Designing a Minibinder Against an Invasion Associated Locus B Family Protein

A single tryptophan stands out at this site, a broad aromatic surface on a strand edged by glycines, charged residues and a phenylalanine. It belongs to the target, an invasion associated locus B family protein from Magnetovibrio. The binder is a 66-residue minibinder with three helices. Everything here is in silico: structures and outcomes alike come from a model's view of the interface, and nothing has been measured.

Target sequence: MIRNLTPLSAGMALAVFLTFASPLPPAHAEALADNGAWQAIKELENGKPVCVMSAEPSKSEGNYTQRDTVLAIISHRVHEKRIGEVGIQIGYTFAAKSEAIATIDGKSEFKLFTQGGHAWAYDADADKALIAAMKAGTQMVVKGTSSRGTETTDTFSLSGFTATLNAINTACGVK
Starting binder sequence: MSEFQERKERARRIVETVEAGGTLSPEDEKWLVIEGGFYIMFLVPDPSPQARAAYYERLLEKPAAR

This is the structural model for those sequences.
């Protein structure tokens, strides 16, 4: 029988300890901010900065039984001139040809086109207007309809949004 | 961090599979639809969100559709 002797247990514990102490692989991503609901990273791709900030909703409503992760995402990819792109990952497949609606503080309303489980602003000017509203707002409510006809409402706190946006703007050289 | 890079790498492999004429697993199809669209946006050179979305919709087309 394999046995209960301490030498083997100590050897296995040392091996486990060594694997636990192994350094993580080097990563190009850098944590930039964690403000309220919002967190951000910077990544280097071929020496060029890419910055991403995201939040999960503070509240999710709808008559669904299962749902994947819901995120609001803002990203910069400056060397490709993709600045301040807003995306929503809705956690389900949108109804075909439906729009999602983002509303800031019950006032400013933004239509988003949908594809699969994602919603985006229609163009760069719409991105800019939505971000400006988010900077001035306290919450964003996103409404969507699933391919099964389930309506959802997701509320995102905008607490920490501006501070996090400033962090990715600085890290990626966006004025 | 490592999660962001892993998801981007998964999106890149999906693109390579489809562009080589391969077939996506059901798991990769679901992932592309639900989560992968954001990461595909980092791989497509076109600056327009609509063009990027059209690109990933094309990735979901079945080879036997023709």
């Amino acid at each position: 029988m394999i046995r209960n002797l301490t030498p083997l247990s100590a050897g296995m514990a040392l091996a486990v300890f060594l694997t636990f102490a192994s350094p993580l692989p080097p990563a190009h991503a850098e944590a930039l901010a964690d403000n309220g609901a919002w967190q951000a990273i910077k990544e280097l791709e071929n020496g060029k900065p890419v910055c991403v900030m995201s939040a999960e909703p503070s509240k999710s409503e709808g008559n669904y039984t299962q749902r994947d992760t819901v995120l609001a995402i803002i990203s910069h990819r400056v060397h490709e001139k993709r600045i301040g792109e807003v995306g929503i990952q809705i956690g389900y497949t949108f109804a075909a040809k439906s729009e999602a609606i983002a509303t800031i503080d019950g006032k400013s309303e933004f239509k988003l086109f949908t594809q699969g489980g994602h919603a985006w602003a229609y163009d760069a000017d719409a991105d800019k207007a939505l971000i400006a509203a988010m900077k001035a707002g306290t919450q964003m409510v996103v409404k969507g309809t699933s391919s099964r006809g389930t309506e959802t409402t997701d509320t995102f706190s905008l607490s920490g949004f501006t501070a996090t946006l400033n962090a990715i703007n600085t890290a990626c050289g966006v004025k | 961090m490592s999660e962001f890079q892993e998801r981007k790498e998964r999106a890149r492999r999906i693109v390579e599979t489809v562009e080589a004429g391969g077939t996506l697993s059901p798991e990769d199809e679901k992932w592309l639809v639900i989560e992968g669209g954001f990461y595909i946006m980092f791989l497509v050179p076109d600056p327009s969100p609509q063009a990027r979305a059209a690109y990933y919709e094309r990735l979901l087309e079945k080879p036997a559709a023709r």

The tryptophan is Trp120 of the target. In the starting model, Met41, Ala53 and Tyr56 of the binder pack against it. Nearby, binder Phe4, Phe38 and Phe42 cover target strands around Val52, while binder Lys8 and Arg52 pair with target Glu45 and Glu85. Each candidate below is compared with the parent, the best design so far.

1. What is the expected affinity change for the F42L/Q50R variant? Prediction: an increase, so this candidate becomes the parent. On helix 2, Phe42 packs on target Val50, Val52, Ser75 and Arg77; Leu42 keeps only the backbone hydrogen bond to Arg77. On helix 3, Arg50 still packs on Phe113 and Tyr122 but loses Gln50's hydrogen bond to the Tyr122 backbone. Pro49 also leaves Phe113. A new salt bridge from binder Lys30 to target Asp68 may help offset these losses, and the two mutations cannot be separated.

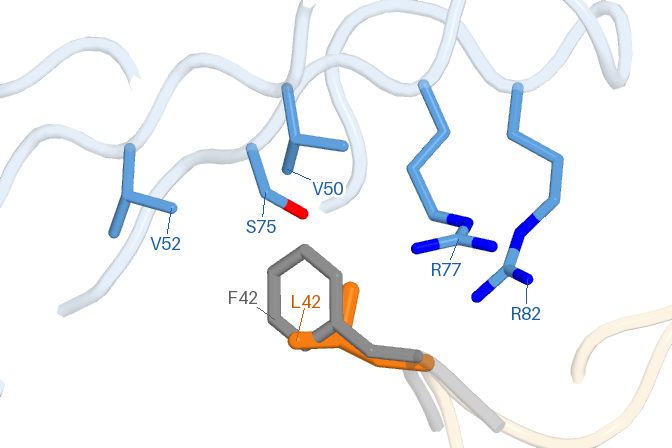
Close-up of F42L, with the old side chain gray, the new one orange, and target Val50, Val52, Ser75, Arg77 and Arg82 blue. Only one of the repeated predictions is pictured each time, with dashes for its possible hydrogen bonds; the description keeps to bonds found in a majority of the models.

2. Does V33A/R52Y undermine what the parent already does well against the target? Prediction: yes, severely, and the parent stays. Val33 on helix 2 packs on target Thr93 and Gly116 and pairs backbone to backbone with Gly117. Arg52 on helix 3 forms a salt bridge with Glu85 and lies along Arg82, despite the like charge. The model settles on no clear placement for the variant. One likely factor is that tyrosine lacks the positive charge that answers Glu85, though the mutations are tested together.

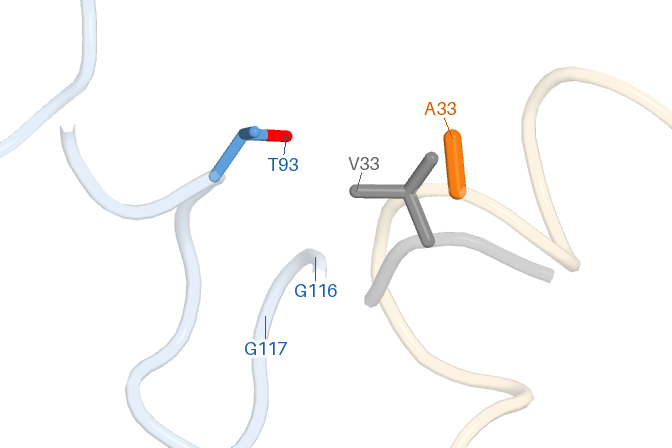
Close-up of V33A, with target Thr93, Gly116 and Gly117.

3. Is binding lost with F4R/E57A? Prediction: yes, binding declines sharply, and the parent is kept. Phe4 on helix 1 packs on target Ile41, Glu43 and Val52, while Glu57 on helix 3 packs on Gln115 and hydrogen-bonds to it. No reliable pose remains to show what replaces these contacts. Arginine probably suits the greasy Ile41 and Val52 poorly because it brings a charge, but the share owed to E57A is unknown.

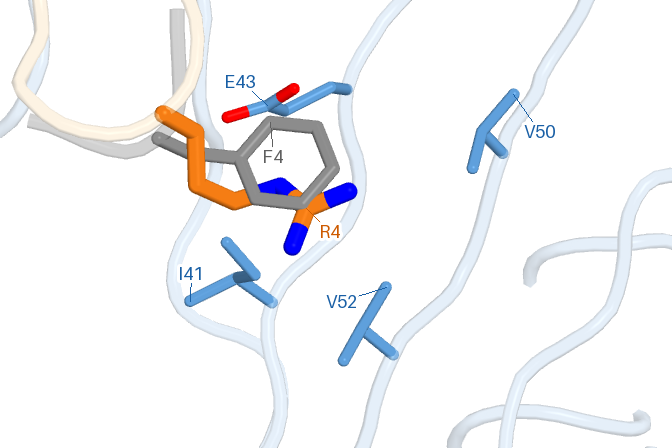
Close-up of F4R, with target Ile41, Glu43, Val50 and Val52.

4. Would the Q5H variant bind the target less well than the parent? Prediction: yes, less well, so the parent stands. Gln5, on helix 1, packs on target Ala27 and Glu43. His5 packs on His28 and Glu43 and adds a hydrogen bond to Glu43. The whole pose shifts, however: binder Met1 reaches Ile41, while Lys30 loses its salt bridge with Asp68. Losing that charge pair may outweigh the local gain.

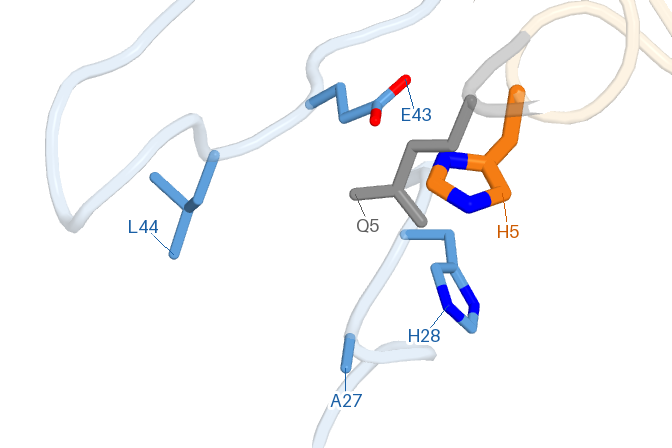
Close-up of Q5H, with target Ala27, His28, Glu43 and Leu44.

5. What is the expected affinity change for the M1F/Y56S variant? Prediction: a decrease, and the parent is unchanged. At the binder's start, Met1 only grazes target Ala27, whereas Phe1 packs on Gln39, Ala40, Ile41 and Val52. On helix 3, Tyr56 packs on Gln115 and His118, but Ser56 just brushes Gln115. Pro49 gains Phe113 and Ala53 gains Gln115, while the Lys30 to Asp68 salt bridge goes. Serine is probably too small to replace the tyrosine ring, although the pair hides each mutation's own effect.

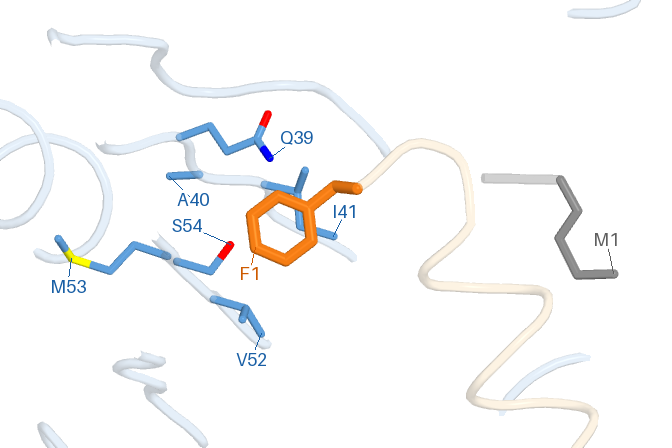
Close-up of M1F, the old binder laid onto the new pose, with target Gln39, Ala40, Ile41, Val52, Met53 and Ser54.

6. Does V15I/P47D undermine what the parent already does well against the target? Prediction: no, it builds on it, and this candidate becomes the parent. Position 15 is on helix 1 and position 47 in the loop before helix 3. Neither has a steady target contact before or after. The one listed change is a loss, the backbone hydrogen bond from binder Val44 to target Arg82, so the contacts do not explain the gain.

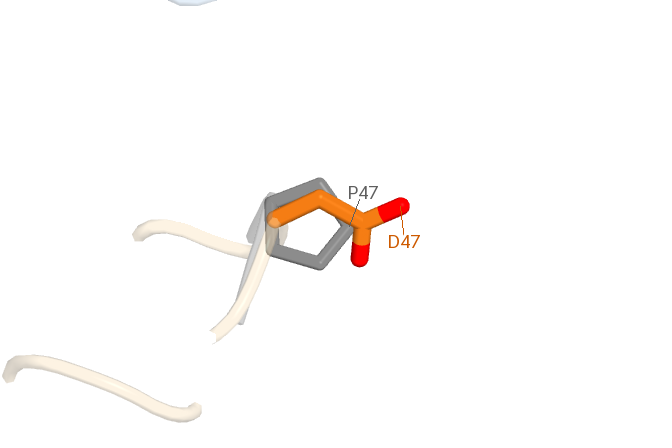
Close-up of P47D, where no target residue is close enough to be drawn.

7. Is binding lost with L60A? Prediction: yes, binding declines by a large margin, and the parent remains. Leu60, late on helix 3, makes only slight contact with target Gln115 and Gly116, and the smaller Ala60 makes none. Far away on helix 1, Gln5 loses both its packing and its hydrogen bond to Glu43. The contacts show what is lost, but not why so small a trim costs so much.

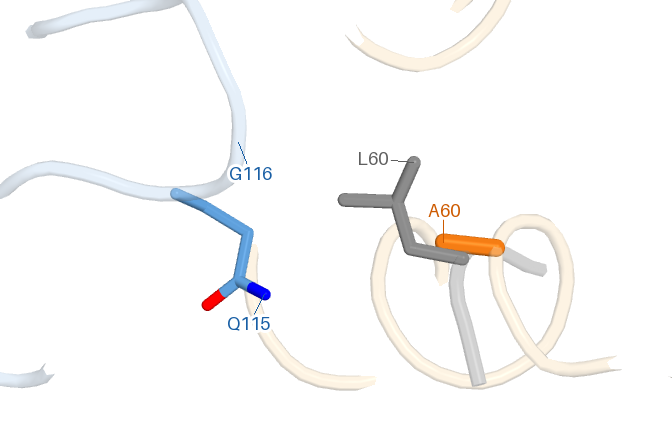
Close-up of L60A, with target Gln115 and Gly116.

8. Would the V33A/A53G variant bind the target less well than the parent? Prediction: yes, less well, so the parent carries on. Ala33 keeps the backbone pairing with target Gly117 but drops the packing on Thr93 and Gly116. Gly53 merely skims Phe113 and Gln115, where Ala53 packs on Phe113 and Trp120. Binder Val44 regains its backbone hydrogen bond to Arg82, and Pro49 packs on Asp123. Both new side chains are smaller, and the lost nonpolar cover is a plausible shared cause.

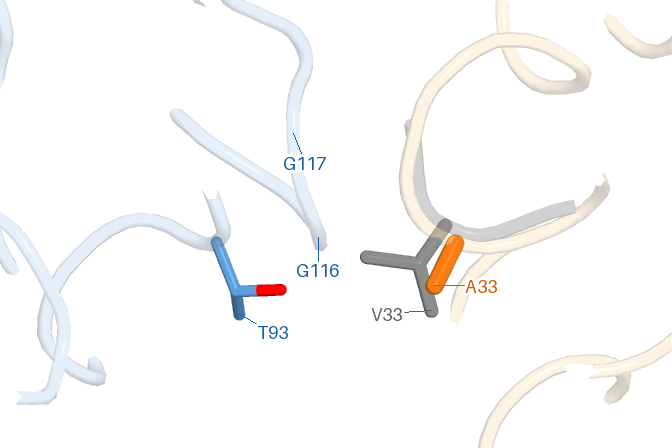
Close-up of V33A, with target Thr93, Gly116 and Gly117.

9. What is the expected affinity change for the F38I/L42Q variant? Prediction: a large decrease, and the parent holds. On helix 2, Phe38 packs on target Val52, Ile73 and Ser75; Ile38 keeps Ile73 but turns to Gln89, His118 and Trp120. Gln42 gains a hydrogen bond to Ser75 and keeps the backbone one to Arg77. Elsewhere, Gln5 leaves Glu43, Glu57 leaves Gln115, and Lys8 comes near the like-charged Arg77. Isoleucine's smaller, ringless side chain may cover the strands less well, but L42Q could contribute too.

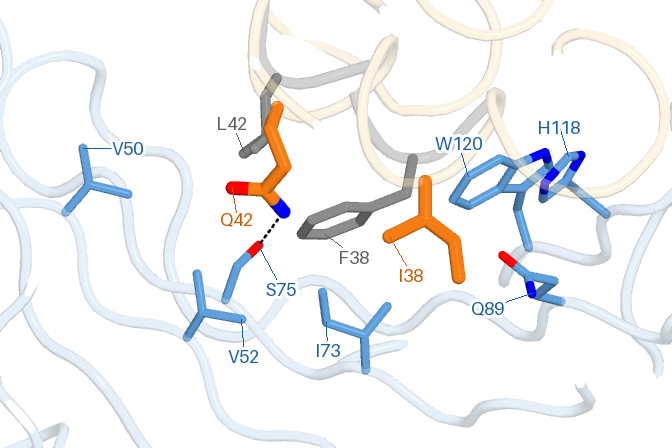
Close-up of F38I/L42Q, with target Val50, Val52, Ile73, Ser75, Gln89, His118 and Trp120.

10. Does D46M/P63S undermine what the parent already does well against the target? Prediction: no, it improves on it, and the candidate becomes the parent. Position 46 is in the loop before helix 3 and position 63 near that helix's end. Neither side chain, old or new, touches the target steadily, and no other contact changes. The interface gives no reason for the gain.

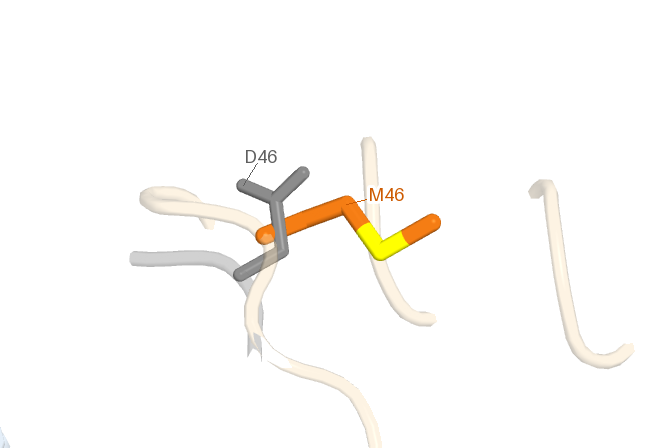
Close-up of D46M, where no target residue is close enough to be drawn.

11. Is binding lost with G37Y? Prediction: yes, binding declines steeply, and the parent is retained. Gly37 sits on helix 2, where its backbone hydrogen-bonds to target His118. With Tyr37 the model finds no dependable pose. Glycine has no side chain, so the likeliest trouble is tyrosine's bulk crowding a close approach.

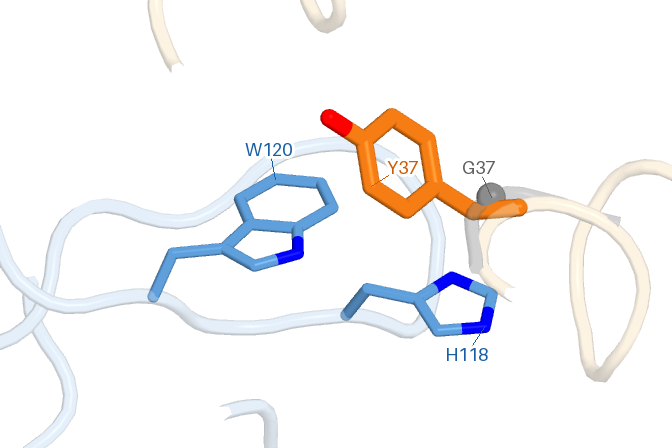
Close-up of G37Y, with target His118 and Trp120.

12. Would the Q5E/L60R variant bind the target less well than the parent? Prediction: yes, far less well, so the parent stays in place. Gln5 packs on target Glu43 and hydrogen-bonds to it; Glu5 instead sets a like charge beside it. Binder Ser2 loses its own hydrogen bond to Glu43. Arg60 packs on Gly116, which Leu60 only grazes. Repulsion between the two glutamates probably contributes, but L60R is not tested alone.

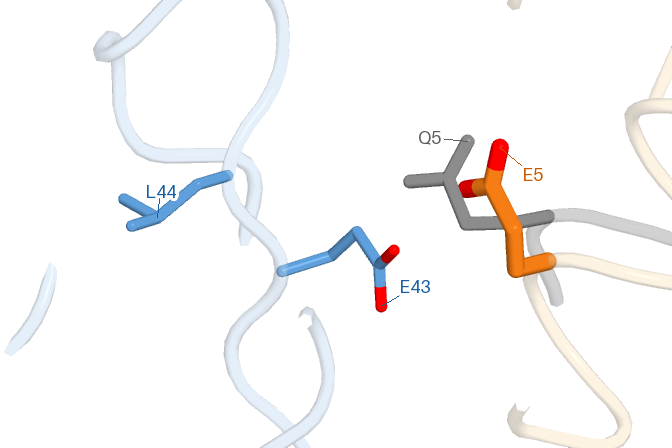
Close-up of Q5E, with target Glu43 and Leu44.

13. What is the expected affinity change for the K8D/R52M variant? Prediction: a large decrease, leaving the parent as it was. Lys8 on helix 1 forms a salt bridge with target Glu45, and Arg52 on helix 3 forms one with Glu85. The variant has no trustworthy pose. Both mutations remove a positive charge facing a target glutamate, which likely hurts, though their shares are unresolved.

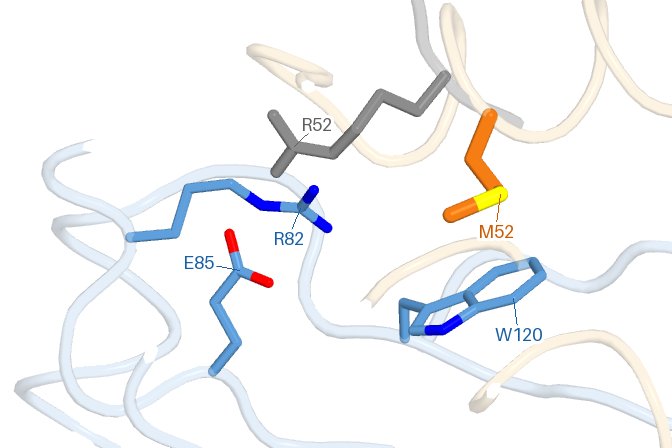
Close-up of R52M, with target Arg82, Glu85 and Trp120.

14. Does L43A undermine what the parent already does well against the target? Prediction: yes, badly, and the parent is not replaced. Leu43 on helix 2 touches target Arg77 only lightly, and so does Ala43. Lys8 even adds packing on Glu45, and Ala53 a backbone hydrogen bond to Gln115. These contacts do not account for the drop.

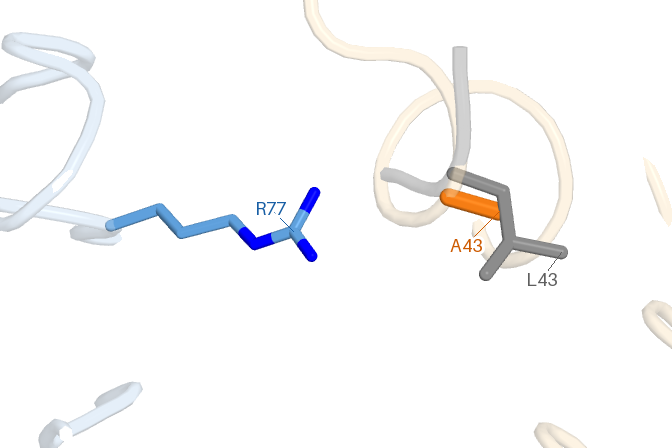
Close-up of L43A, with target Arg77.

15. Is binding lost with L42W? Prediction: no, it's gained, and this candidate becomes the parent. Leu42 offers only its backbone hydrogen bond to target Arg77. Trp42 keeps that, packs on Glu45, Val50, Val52, Ser75 and Arg77, and hydrogen-bonds to Glu45. A large aromatic side chain that can also hydrogen-bond seems to suit this mixed patch of greasy and polar residues.

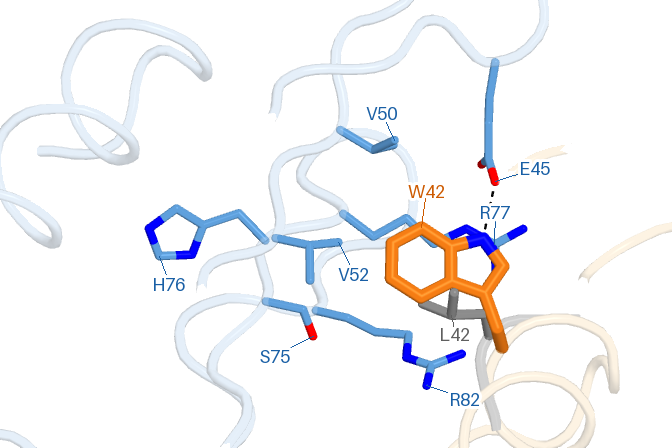
Close-up of L42W, with target Glu45, Val50, Val52, Ser75, His76, Arg77 and Arg82.

16. Would the E35P/F38Y variant bind the target less well than the parent? Prediction: yes, far less well, so the parent stands. On helix 2, Glu35 packs on target Gln89, while Pro35 has only a backbone hydrogen bond to His118. Tyr38 keeps Ile73 and gains a hydrogen bond to Ser75 but gives up Val52. Ile34 picks up Gln89 and Gly117, and Val33 trades its backbone pairing with Gly117 for one to His118. Gln5's hydrogen bond to Glu43 and the Lys30 to Asp68 salt bridge also vanish. Tyrosine's added polarity may suit Val52 poorly, but E35P clouds the verdict.

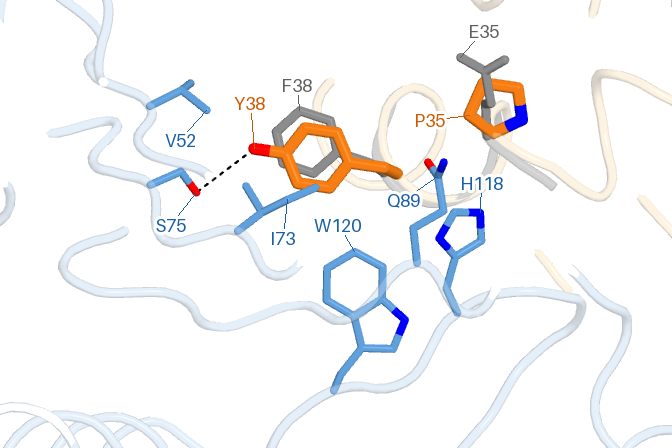
Close-up of F38Y/E35P, with target Val52, Ile73, Ser75, Gln89, His118 and Trp120.

The best design overall is the candidate from the fifteenth trial, predicted to bind far better than the start. It carries V15I, F42W (reached through leucine), D46M, P47D, Q50R and P63S.

Final binder sequence: MSEFQERKERARRIIETVEAGGTLSPEDEKWLVIEGGFYIMWLVPMDSPRARAAYYERLLEKSAAR

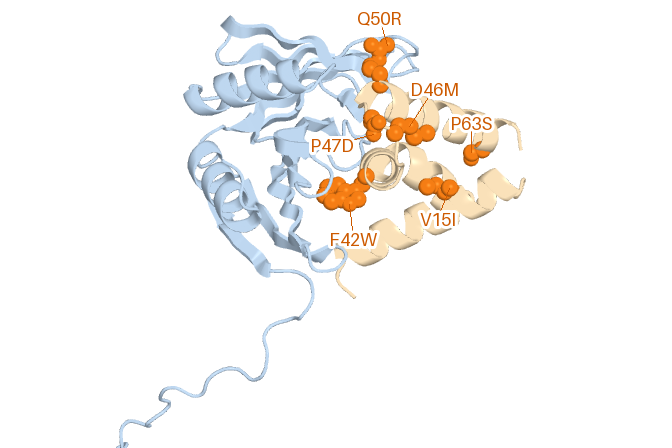
The whole final complex, target pale blue and binder pale orange, with the side chains that differ from the start as orange spheres.

What does this target want from a binder? The predictions favor nonpolar, aromatic cover over the strands around Val52: phenylalanine at 4 and 38, and tryptophan at 42, the one aromatic gain seen on its own. They favor positive charge at 8 and 52, facing Glu45 and Glu85, and a neutral side chain at 5, near Glu43, where glutamine does better than histidine. Position 37 should stay glycine, and 43 and 60 should stay leucine, even though the light contacts of those leucines do not explain their weight. Valine at 33, alanine at 53 and tyrosine at 56 look worth keeping for their packing near Gly116, Trp120 and Gln115, but their replacements were tried only in pairs. The same doubt covers the losses at 4, 8, 38 and 52. What to avoid, then, is a negative charge near Glu43 or Glu45, bulk at 37, and trimming the leucines. The gains at 15, 46, 47 and 63, away from the target, are a reminder that contacts alone do not explain every prediction.